# Mutating a minibinder against FlhE

The target is the flagellar protein FlhE from Halomonadaceae.

Target sequence: MLSWPFKSLGWAVLLIAQLGNAHAATGSWSTQVPGLMVAMSDRASASQEVAPPAAANVQAAQIERVQWQFQHSPGALLSAWLCHPEQCVALPGMRGSTRALAGRTADAPLHFRFALRPGQRPVRVQGLQMIVNYQ

Starting minibinder sequence: DEEAAFRLMNRLFNRAYEAYERGGPEAGRERMEYLLENISDDSEDVDFDEEIEEIFERGFESMFEFFREEA

Here is the predicted structure of the unmutated complex.
């Protein structure tokens, strides 16, 4: 039975494992995003796109979680999304955390989108921030 | 492309808001009228088909109303 001598394959697996994690990094990055006026109800207004800084080492990493925050007048009613190139996810409030982008590539740019609820006046959205956890 | 048109709209609305912050509702209105009248200077490769123009007009009308109500 030659299957027993195959125990020496253990170190070969370790070599493959070394190659598999050479550039992936667990961590987080954060940024502030410039504010914007949201003046349309039937079309979303997009914030500036933000990309991971070069120091974040996000190559081959995946998003785990995004924490977000933005501010507007207390009486304003608007819809908000966080967008990755592959998908947008709805944001239920002015701050929170979402795993809805989990598994998406971490090296892609993100941005916010906002639309007025029907009957709302234009709204200034400021204090846009995000923290992206990746693995 | 359509996304470029909406990015242009957002830039123009932000410029109008900045004028409003500095000089009040009339400054915001005047700046927005200027930006609308000169939109072709900022829209070099933006194609404004009829649907996009209607969305622009509704957005600008909303911003004009905002400035009116703030006056």
């Amino acid at each position: 039975m030659l299957s027993w001598p195959f125990k020496s394959l253990g170190w070969a697996v370790l070599l493959i494992a070394q190659l598999g994690n050479a550039h992936a990094a667990t961590g987080s990055w954060s940024t502030q995003v410039p504010g914007l006026m949201v003046a349309m109800s039937d079309r979303a207004s997009a914030s500036q796109e933000v990309a991971p800084p070069a120091a974040a080492n996000v190559q081959a990493a995946q998003i785990e979680r995004v924490q977000w925050q933005f501010q507007h007048s207390p009486g304003a009613l608007l819809s908000a999304w966080l967008c990755h190139p592959e998908q947008c996810v709805a944001l239920p409030g002015m701050r929170g955390s979402t795993r809805a982008l989990a598994g998406r590539t971490a090296d892609a740019p993100l941005h916010f989108r906002f639309a007025l609820r029907p009957g709302q006046r234009p709204v200034r959205v400021q204090g846009l921030q995000m923290i992206v956890n990746y693995q | 492309d359509e996304e470029a048109a909406f990015r242009l709209m957002n830039r123009l609305f932000n410029r109008a808001y900045e004028a409003y912050e500095r000089g009040g509702p009339e400054a915001g209105r005047e700046r927005m009228e200027y930006l609308l009248e000169n939109i072709s200077d900022d829209s070099e490769d933006v194609d404004f088909d009829e649907e996009i123009e209607e969305i622009f007009e509704r957005g600008f009308e909303s911003m004009f109303e905002f400035f009116r109500e703030e006056a």

All structures and binding changes here are computed predictions, not lab measurements.

1. Problem: How would the binder mutations N10Y, E69K and E70D together change the interaction with the target? Solution: They are predicted to weaken it. In the starting design, N10 on the binder's first helix hydrogen-bonds to target S45 and the backbone of A46, while E69 and E70 on its third helix form salt bridges with target R121. The mutant cannot be placed reliably, so its contacts are unknown. A bulky ring at position 10 or a positive lysine facing R121 could be responsible, but the effects cannot be separated. The starting design remains the current lead.

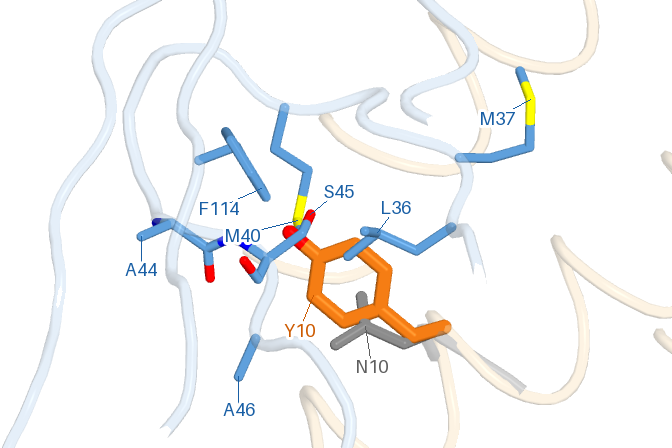
N10Y overlaid on the starting pose near target M37, S45 and A46, with the old side chain in gray, the new one in orange and target residues in blue. The close-ups each come from a single predicted structure, whose polar contacts are dashed; the description keeps to bonds found in a majority of the models.

2. Problem: What's the verdict on S62A? Solution: Favourable, with a large gain in predicted binding. Binder S62, on the third helix, rests against target P122, and alanine keeps that contact. The chemical difference is the loss of a hydroxyl group. A proline ring offers a hydroxyl no hydrogen-bonding partner, so a plain methyl probably suits this nonpolar spot better. The S62A mutant becomes the current lead.

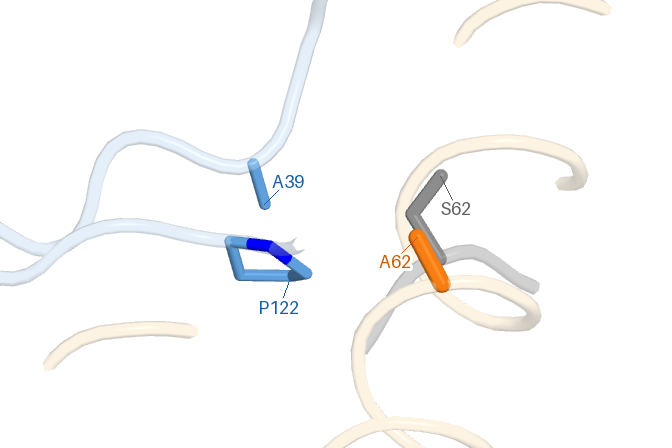
S62A on the binder, beside target A39 and P122.

3. Problem: Does binding to the target drop with F6Y? Solution: Yes, predicted binding drops. Binder F6, on the first helix, lies against target R43. Tyrosine keeps that contact and also reaches target M40, so the contacts do not explain the decline. Touching more of the target is no guarantee of a better interface. The current lead keeps F6.

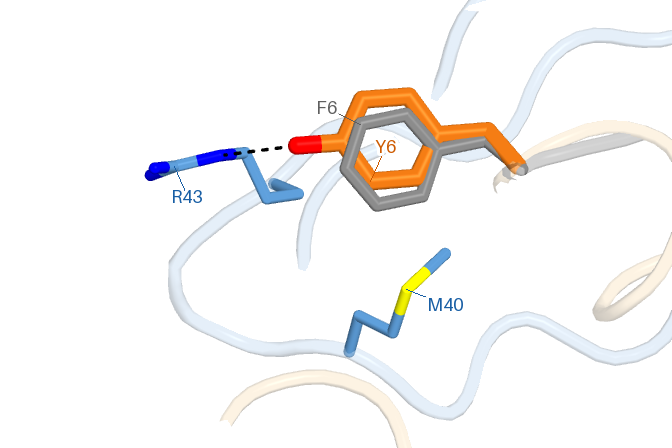
F6Y on the binder, with target M40 and R43.

4. Problem: Is Y17A favourable or unfavourable for binding? Solution: Unfavourable, according to the prediction. The ring of binder Y17 lies across target M37 and R124, whereas alanine reaches only M37. Binder E21 picks up a salt bridge with R124, but binder N14 loses its hydrogen bond to that residue, and binder E51 and I55 both lose touch with target R43. The large ring seems to supply packing that a methyl cannot, and may also help seat the binder. Y17 stays.

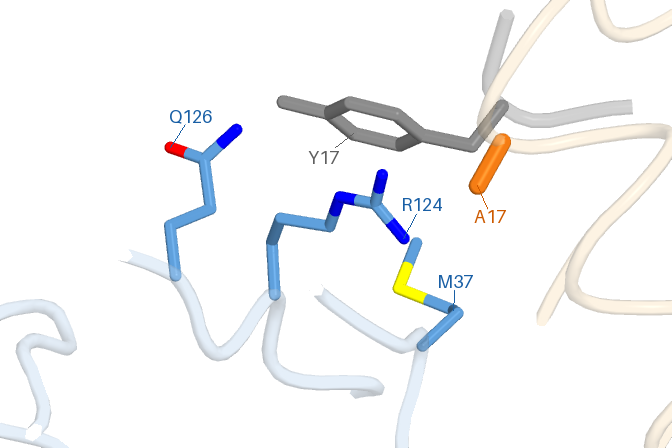
Y17A on the binder, near target M37, R124 and Q126.

5. Problem: Does N14M weaken the interaction between binder and target? Solution: Yes, the modelled interaction weakens. Binder N14 touches target L36 and hydrogen-bonds to R124 and the backbone of M37. Methionine spreads over target G35, L36, M37 and R124 but makes neither bond. Elsewhere, binder F6, A62 and F66 lose packing contacts, and binder E3 ends up near the like-charged target E49. Extra greasy surface appears to be a poor trade for a well-placed amide, and the mutation is dropped.

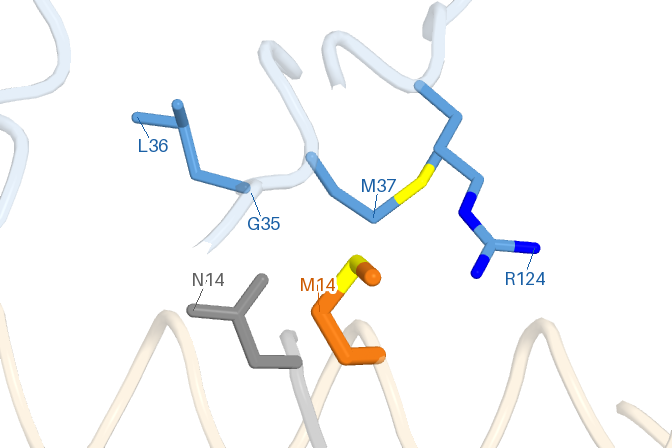
N14M on the binder, among target G35, L36, M37 and R124.

6. Problem: Do N10Q, D49S and E70R together hurt or help binding? Solution: They help, and the predicted gain is large. In the current lead, binder N10 simply rests against target S45. Glutamine, one carbon longer, hydrogen-bonds to both S45 and the backbone of target M37. Binder position 49 is in a loop and has no lasting target contact before or after, while E70R gives up a salt bridge with target R121. The salt bridge from binder E2 to target R43 and the hydrogen bond from binder N14 to target R124 also go. Glutamine's reach is a plausible source of the gain, though no mutant isolates it. All three mutations enter the current lead alongside S62A.

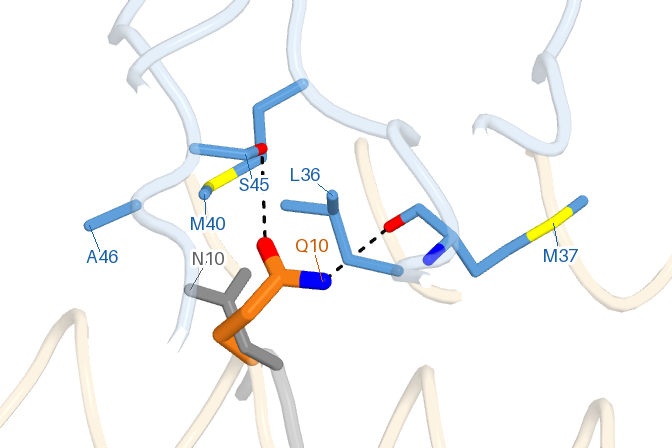
N10Q on the binder, with target L36, M37, M40, S45 and A46.

7. Problem: How would F6Y change the interaction in this updated background? Solution: It is predicted to strengthen it. Binder F6 now touches both target M40 and R43, and tyrosine does the same. The differences lie nearby, where binder E3 gains a salt bridge with R43 and binder I55 loses its contact with it. Those shifts may contribute, but the firmer lesson is about context: the mutation that sets back mutant 3 helps once other residues have changed. F6Y joins the current lead.

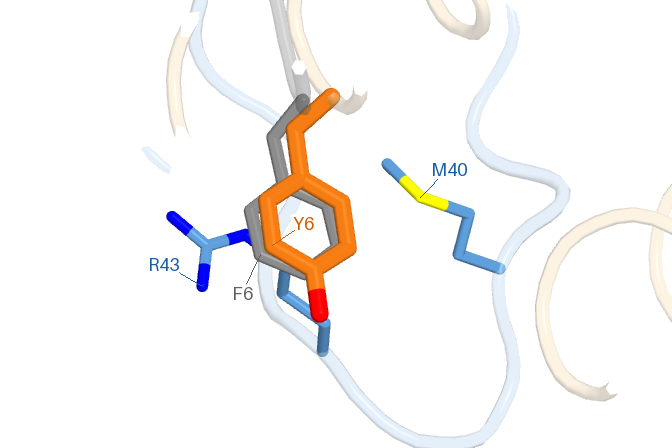
F6Y on the binder, next to target M40 and R43.

8. Problem: What's the verdict on F13L, R15A and S40P together? Solution: Neutral, with predicted binding about the same. Binder F13, on the first helix, covers target A39 and M40, while the smaller leucine touches only A39. Binder positions 15 and 40 have no persistent contact with the target in either form. The combination is tolerated despite putting a proline in the second helix, although opposing effects could be cancelling. With nothing gained, the current lead stays as it is.

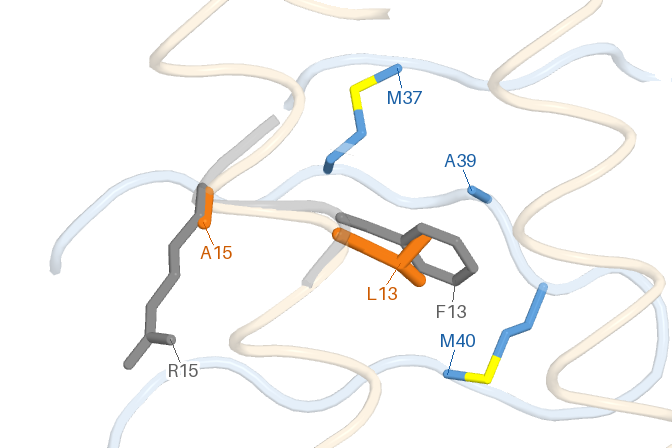
F13L and R15A on the binder, with target M37, A39 and M40.

9. Problem: Does binding drop in the A71Q mutant? Solution: Yes, predicted binding drops sharply. Position 71 is the binder's last residue, and neither alanine nor glutamine holds a steady contact with the target. The only contact change is added packing between binder E69 and target R121, which does not account for the loss. A71 is retained.

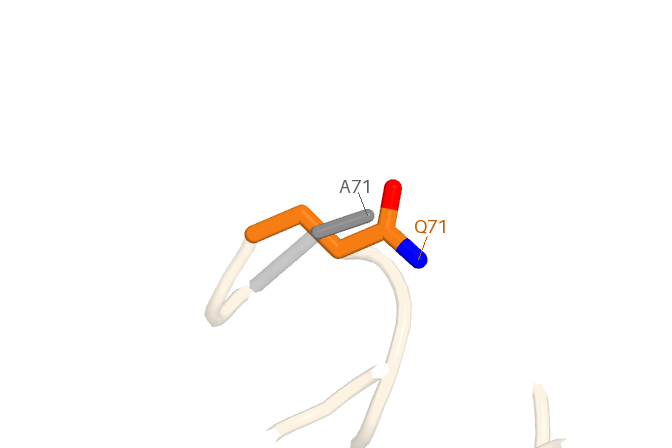
A71Q on the binder, with no target residue near enough to draw.

10. Problem: Is E69R favourable or unfavourable? Solution: Unfavourable, with weaker binding expected. Binder E69 forms a salt bridge with target R121. An arginine in its place still lies against R121, but now two positive charges sit side by side. Swapping attraction for repulsion is the likely cost, particularly as binder position 70 no longer supplies a negative charge. The current lead keeps E69.

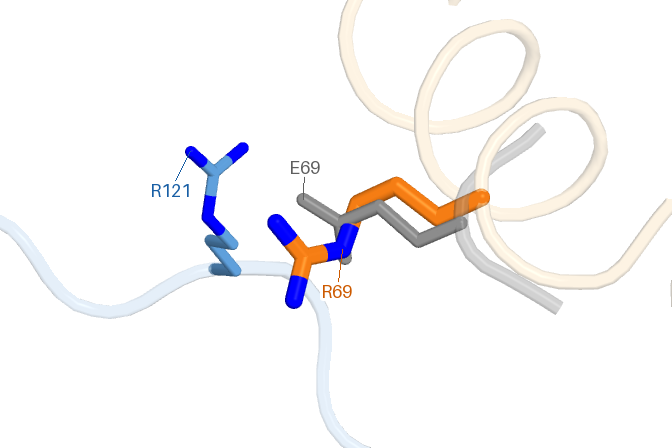
E69R on the binder, facing target R121.

11. Problem: Does M63L weaken the interaction? Solution: Yes, it is predicted to. Binder M63 extends from the third helix to touch target M37 and A39, and leucine keeps only the M37 contact. Both side chains are hydrophobic and similar in volume, so shape probably makes the difference: methionine is longer and unbranched, and can span a patch that leucine only partly covers. M63 stays.

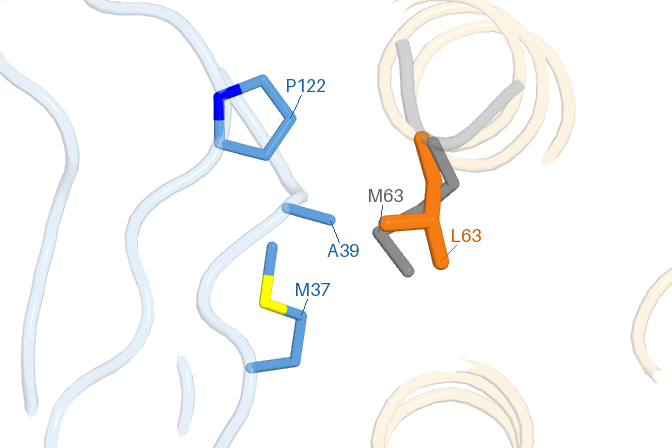
M63L on the binder, near target M37, A39 and P122.

12. Problem: Do N14M, E33R and G59V together hurt or help? Solution: They hurt predicted binding badly. In the current lead, binder N14 hydrogen-bonds to the backbone of target M37, binder G59 just grazes target A39, and E33 on the binder's second helix has no steady target contact. The mutant has no trustworthy bound arrangement to inspect. Losing the amide and adding bulk at position 59 are both suspects, but this mutant alone cannot assign blame. None of the mutations is kept.

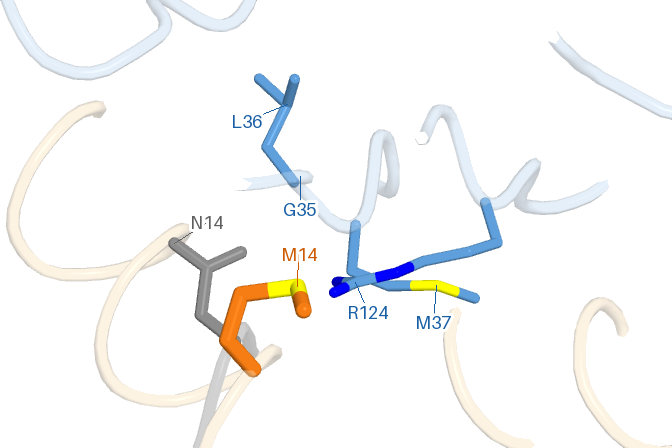
N14M overlaid on the current lead's pose, with target G35, L36, M37 and R124.

13. Problem: How would R58Y, G59W and E69D change the interaction? Solution: They would be expected to weaken it greatly. All three sit on the binder's third helix. R58Y removes the charge that pairs with target D42, G59W puts the largest side chain where there was none beside target A39, and E69D shortens the acid that reaches target R121. Any of these could matter, and the modelled complex is too uncertain to show what replaces the old contacts. The current lead is unchanged.

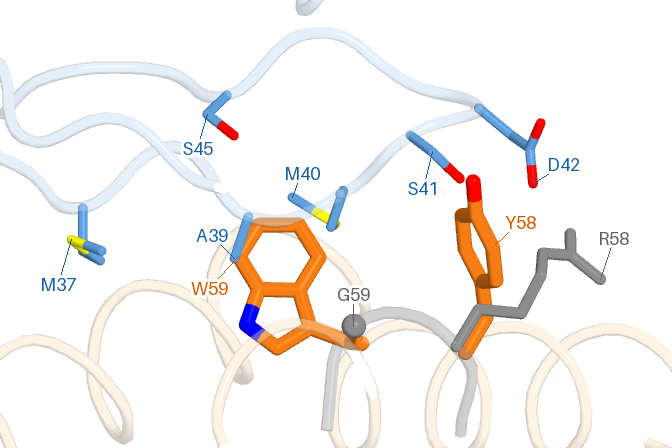
R58Y and G59W overlaid on the current lead's pose, near target A39, M40, S41 and D42.

14. Problem: What's the verdict on N14A, Y17F and F66H together? Solution: Unfavourable, with much weaker predicted binding. All three original binder residues meet target M37, N14 through a hydrogen bond to its backbone and Y17 and F66 through packing. The mutations remove an amide, remove a hydroxyl and make a ring more polar. Disturbing so much around one target residue may be the trouble, but there is no dependable pose to check, and no single mutation can be blamed. All three are discarded.

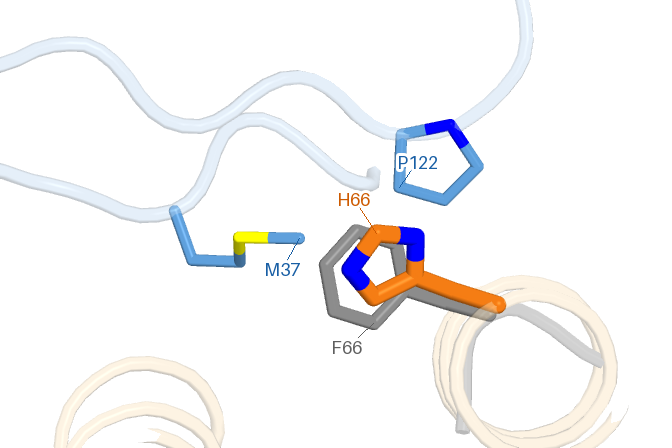
F66H overlaid on the current lead's pose, beside target M37 and P122.

15. Problem: Does binding drop when N14M alone is made in the current lead? Solution: Yes, the predicted drop is steep. Methionine lacks the amide with which binder N14 bonds to the backbone of target M37, and this time the binder cannot be positioned with confidence. The direction matches mutant 5, with a larger penalty. N14M is therefore enough to cause a loss like that of mutant 12, though this does not clear the other mutations made there. N14 stays.

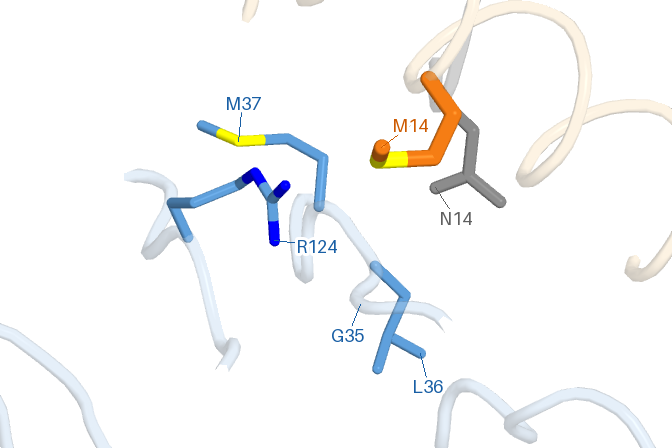
N14M on the binder, alongside target G35, L36, M37 and R124.

16. Problem: Is G59V on its own favourable or unfavourable? Solution: Strongly unfavourable in the prediction. Binder G59 only brushes target A39, yet with valine there no reliable complex emerges. A reasonable inference is that glycine lets the third helix approach the target closely, leaving no room for a branched side chain. That would also fit mutants 12 and 13, which both add bulk here. The current lead keeps G59.

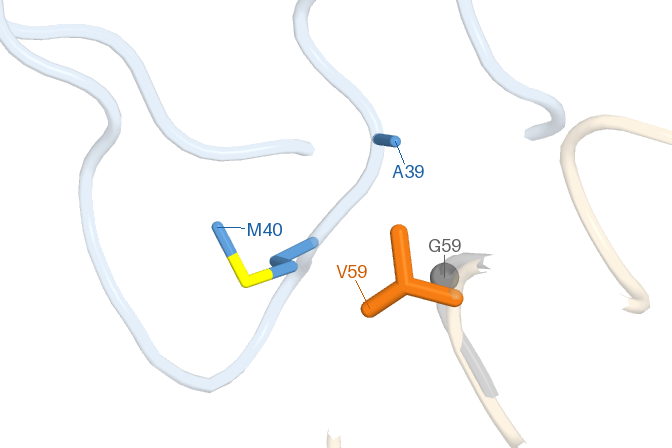
G59V on the binder, next to target A39 and M40.

17. Problem: Does N14S weaken the interaction? Solution: Yes, the computed interaction is far weaker. Binder N14 touches target L36 while bonding to the backbone of M37, and the mutant's placement is too doubtful to say what serine does instead. Serine can form hydrogen bonds, but it is shorter and has a hydroxyl in place of an amide. Together with the methionine results, this suggests that the site depends on asparagine's particular length and geometry. The mutation is not kept.

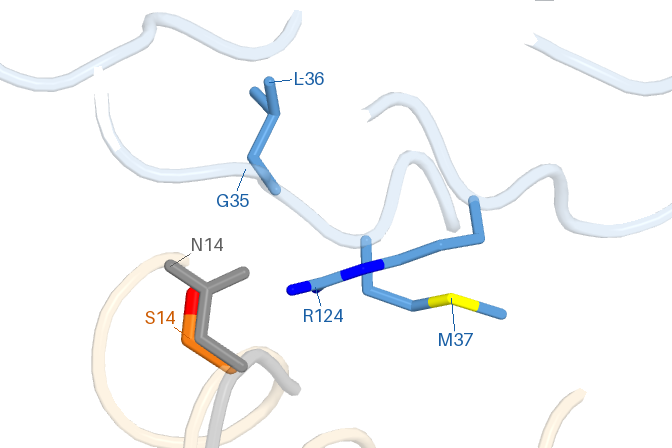
N14S overlaid on the current lead's pose, among target G35, L36, M37 and R124.

18. Problem: Does R58M hurt or help binding? Solution: It hurts, with a large predicted loss. Binder R58 forms a salt bridge with target D42. Methionine preserves a long, flexible side chain but has no charge, and the mutant yields no convincing bound pose. The charge pair therefore looks like an important anchor, in keeping with mutant 13, which also removes it. R58 stays.

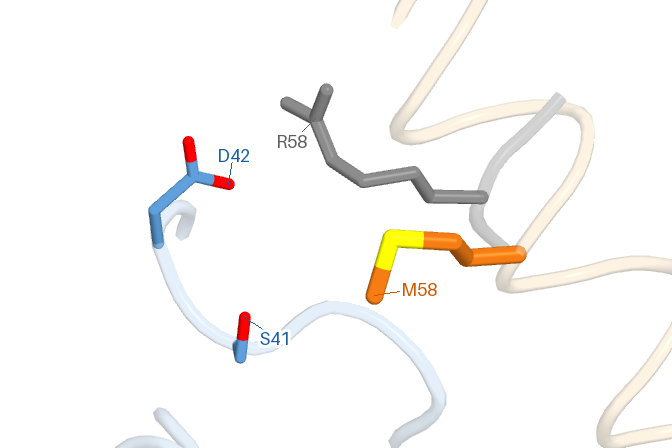
R58M on the binder, near target S41 and D42.

The best design overall is mutant 7, which carries F6Y, N10Q, D49S, S62A and E70R. It is predicted to bind far better than the starting design, and its interface is modelled with confidence.

Final sequence: DEEAAYRLMQRLFNRAYEAYERGGPEAGRERMEYLLENISDDSEDVDFSEEIEEIFERGFEAMFEFFRERA

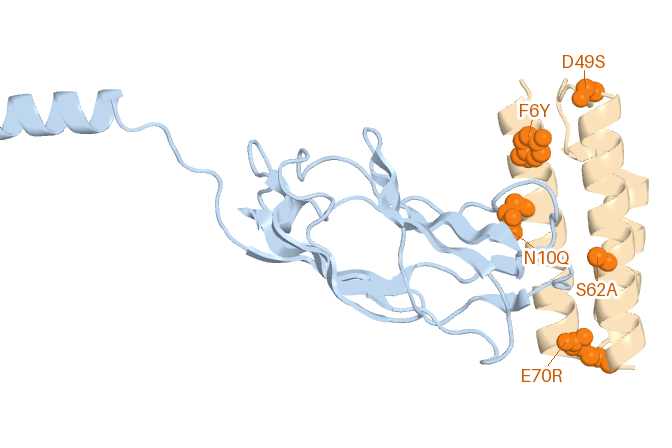
The final complex, with the target in pale blue, the binder in pale orange and the side chains that differ from the start as orange spheres.

What does FlhE want from a binder? The predictions favour two helices that together cover the target stretch from L36 to S45. On the binder's first helix, they favour the amides of Q10 and N14, both bonded to the backbone of target M37. The case for N14 is stronger, since every replacement tried fares worse, while Q10 arrives with other mutations. A large ring at binder position 17 covers target M37 and R124. An aromatic at position 6 meets target M40 and R43, with the choice of tyrosine or phenylalanine depending on the background, and position 13 appears to accept leucine as well as phenylalanine.

On the binder's third helix, the predictions favour glycine at 59 beside target A39, alanine at 62 against target P122, and methionine at 63 across target M37 and A39. Complementary charges flank this patch, with binder R58 pairing with target D42 and binder E69 with target R121. The changes to avoid are removing or reversing those charges, adding bulk at 59, replacing the amide at 14, and cutting back the side chains at 17 or 63. Even positions outside the interface deserve a check, as the large predicted loss with A71Q shows.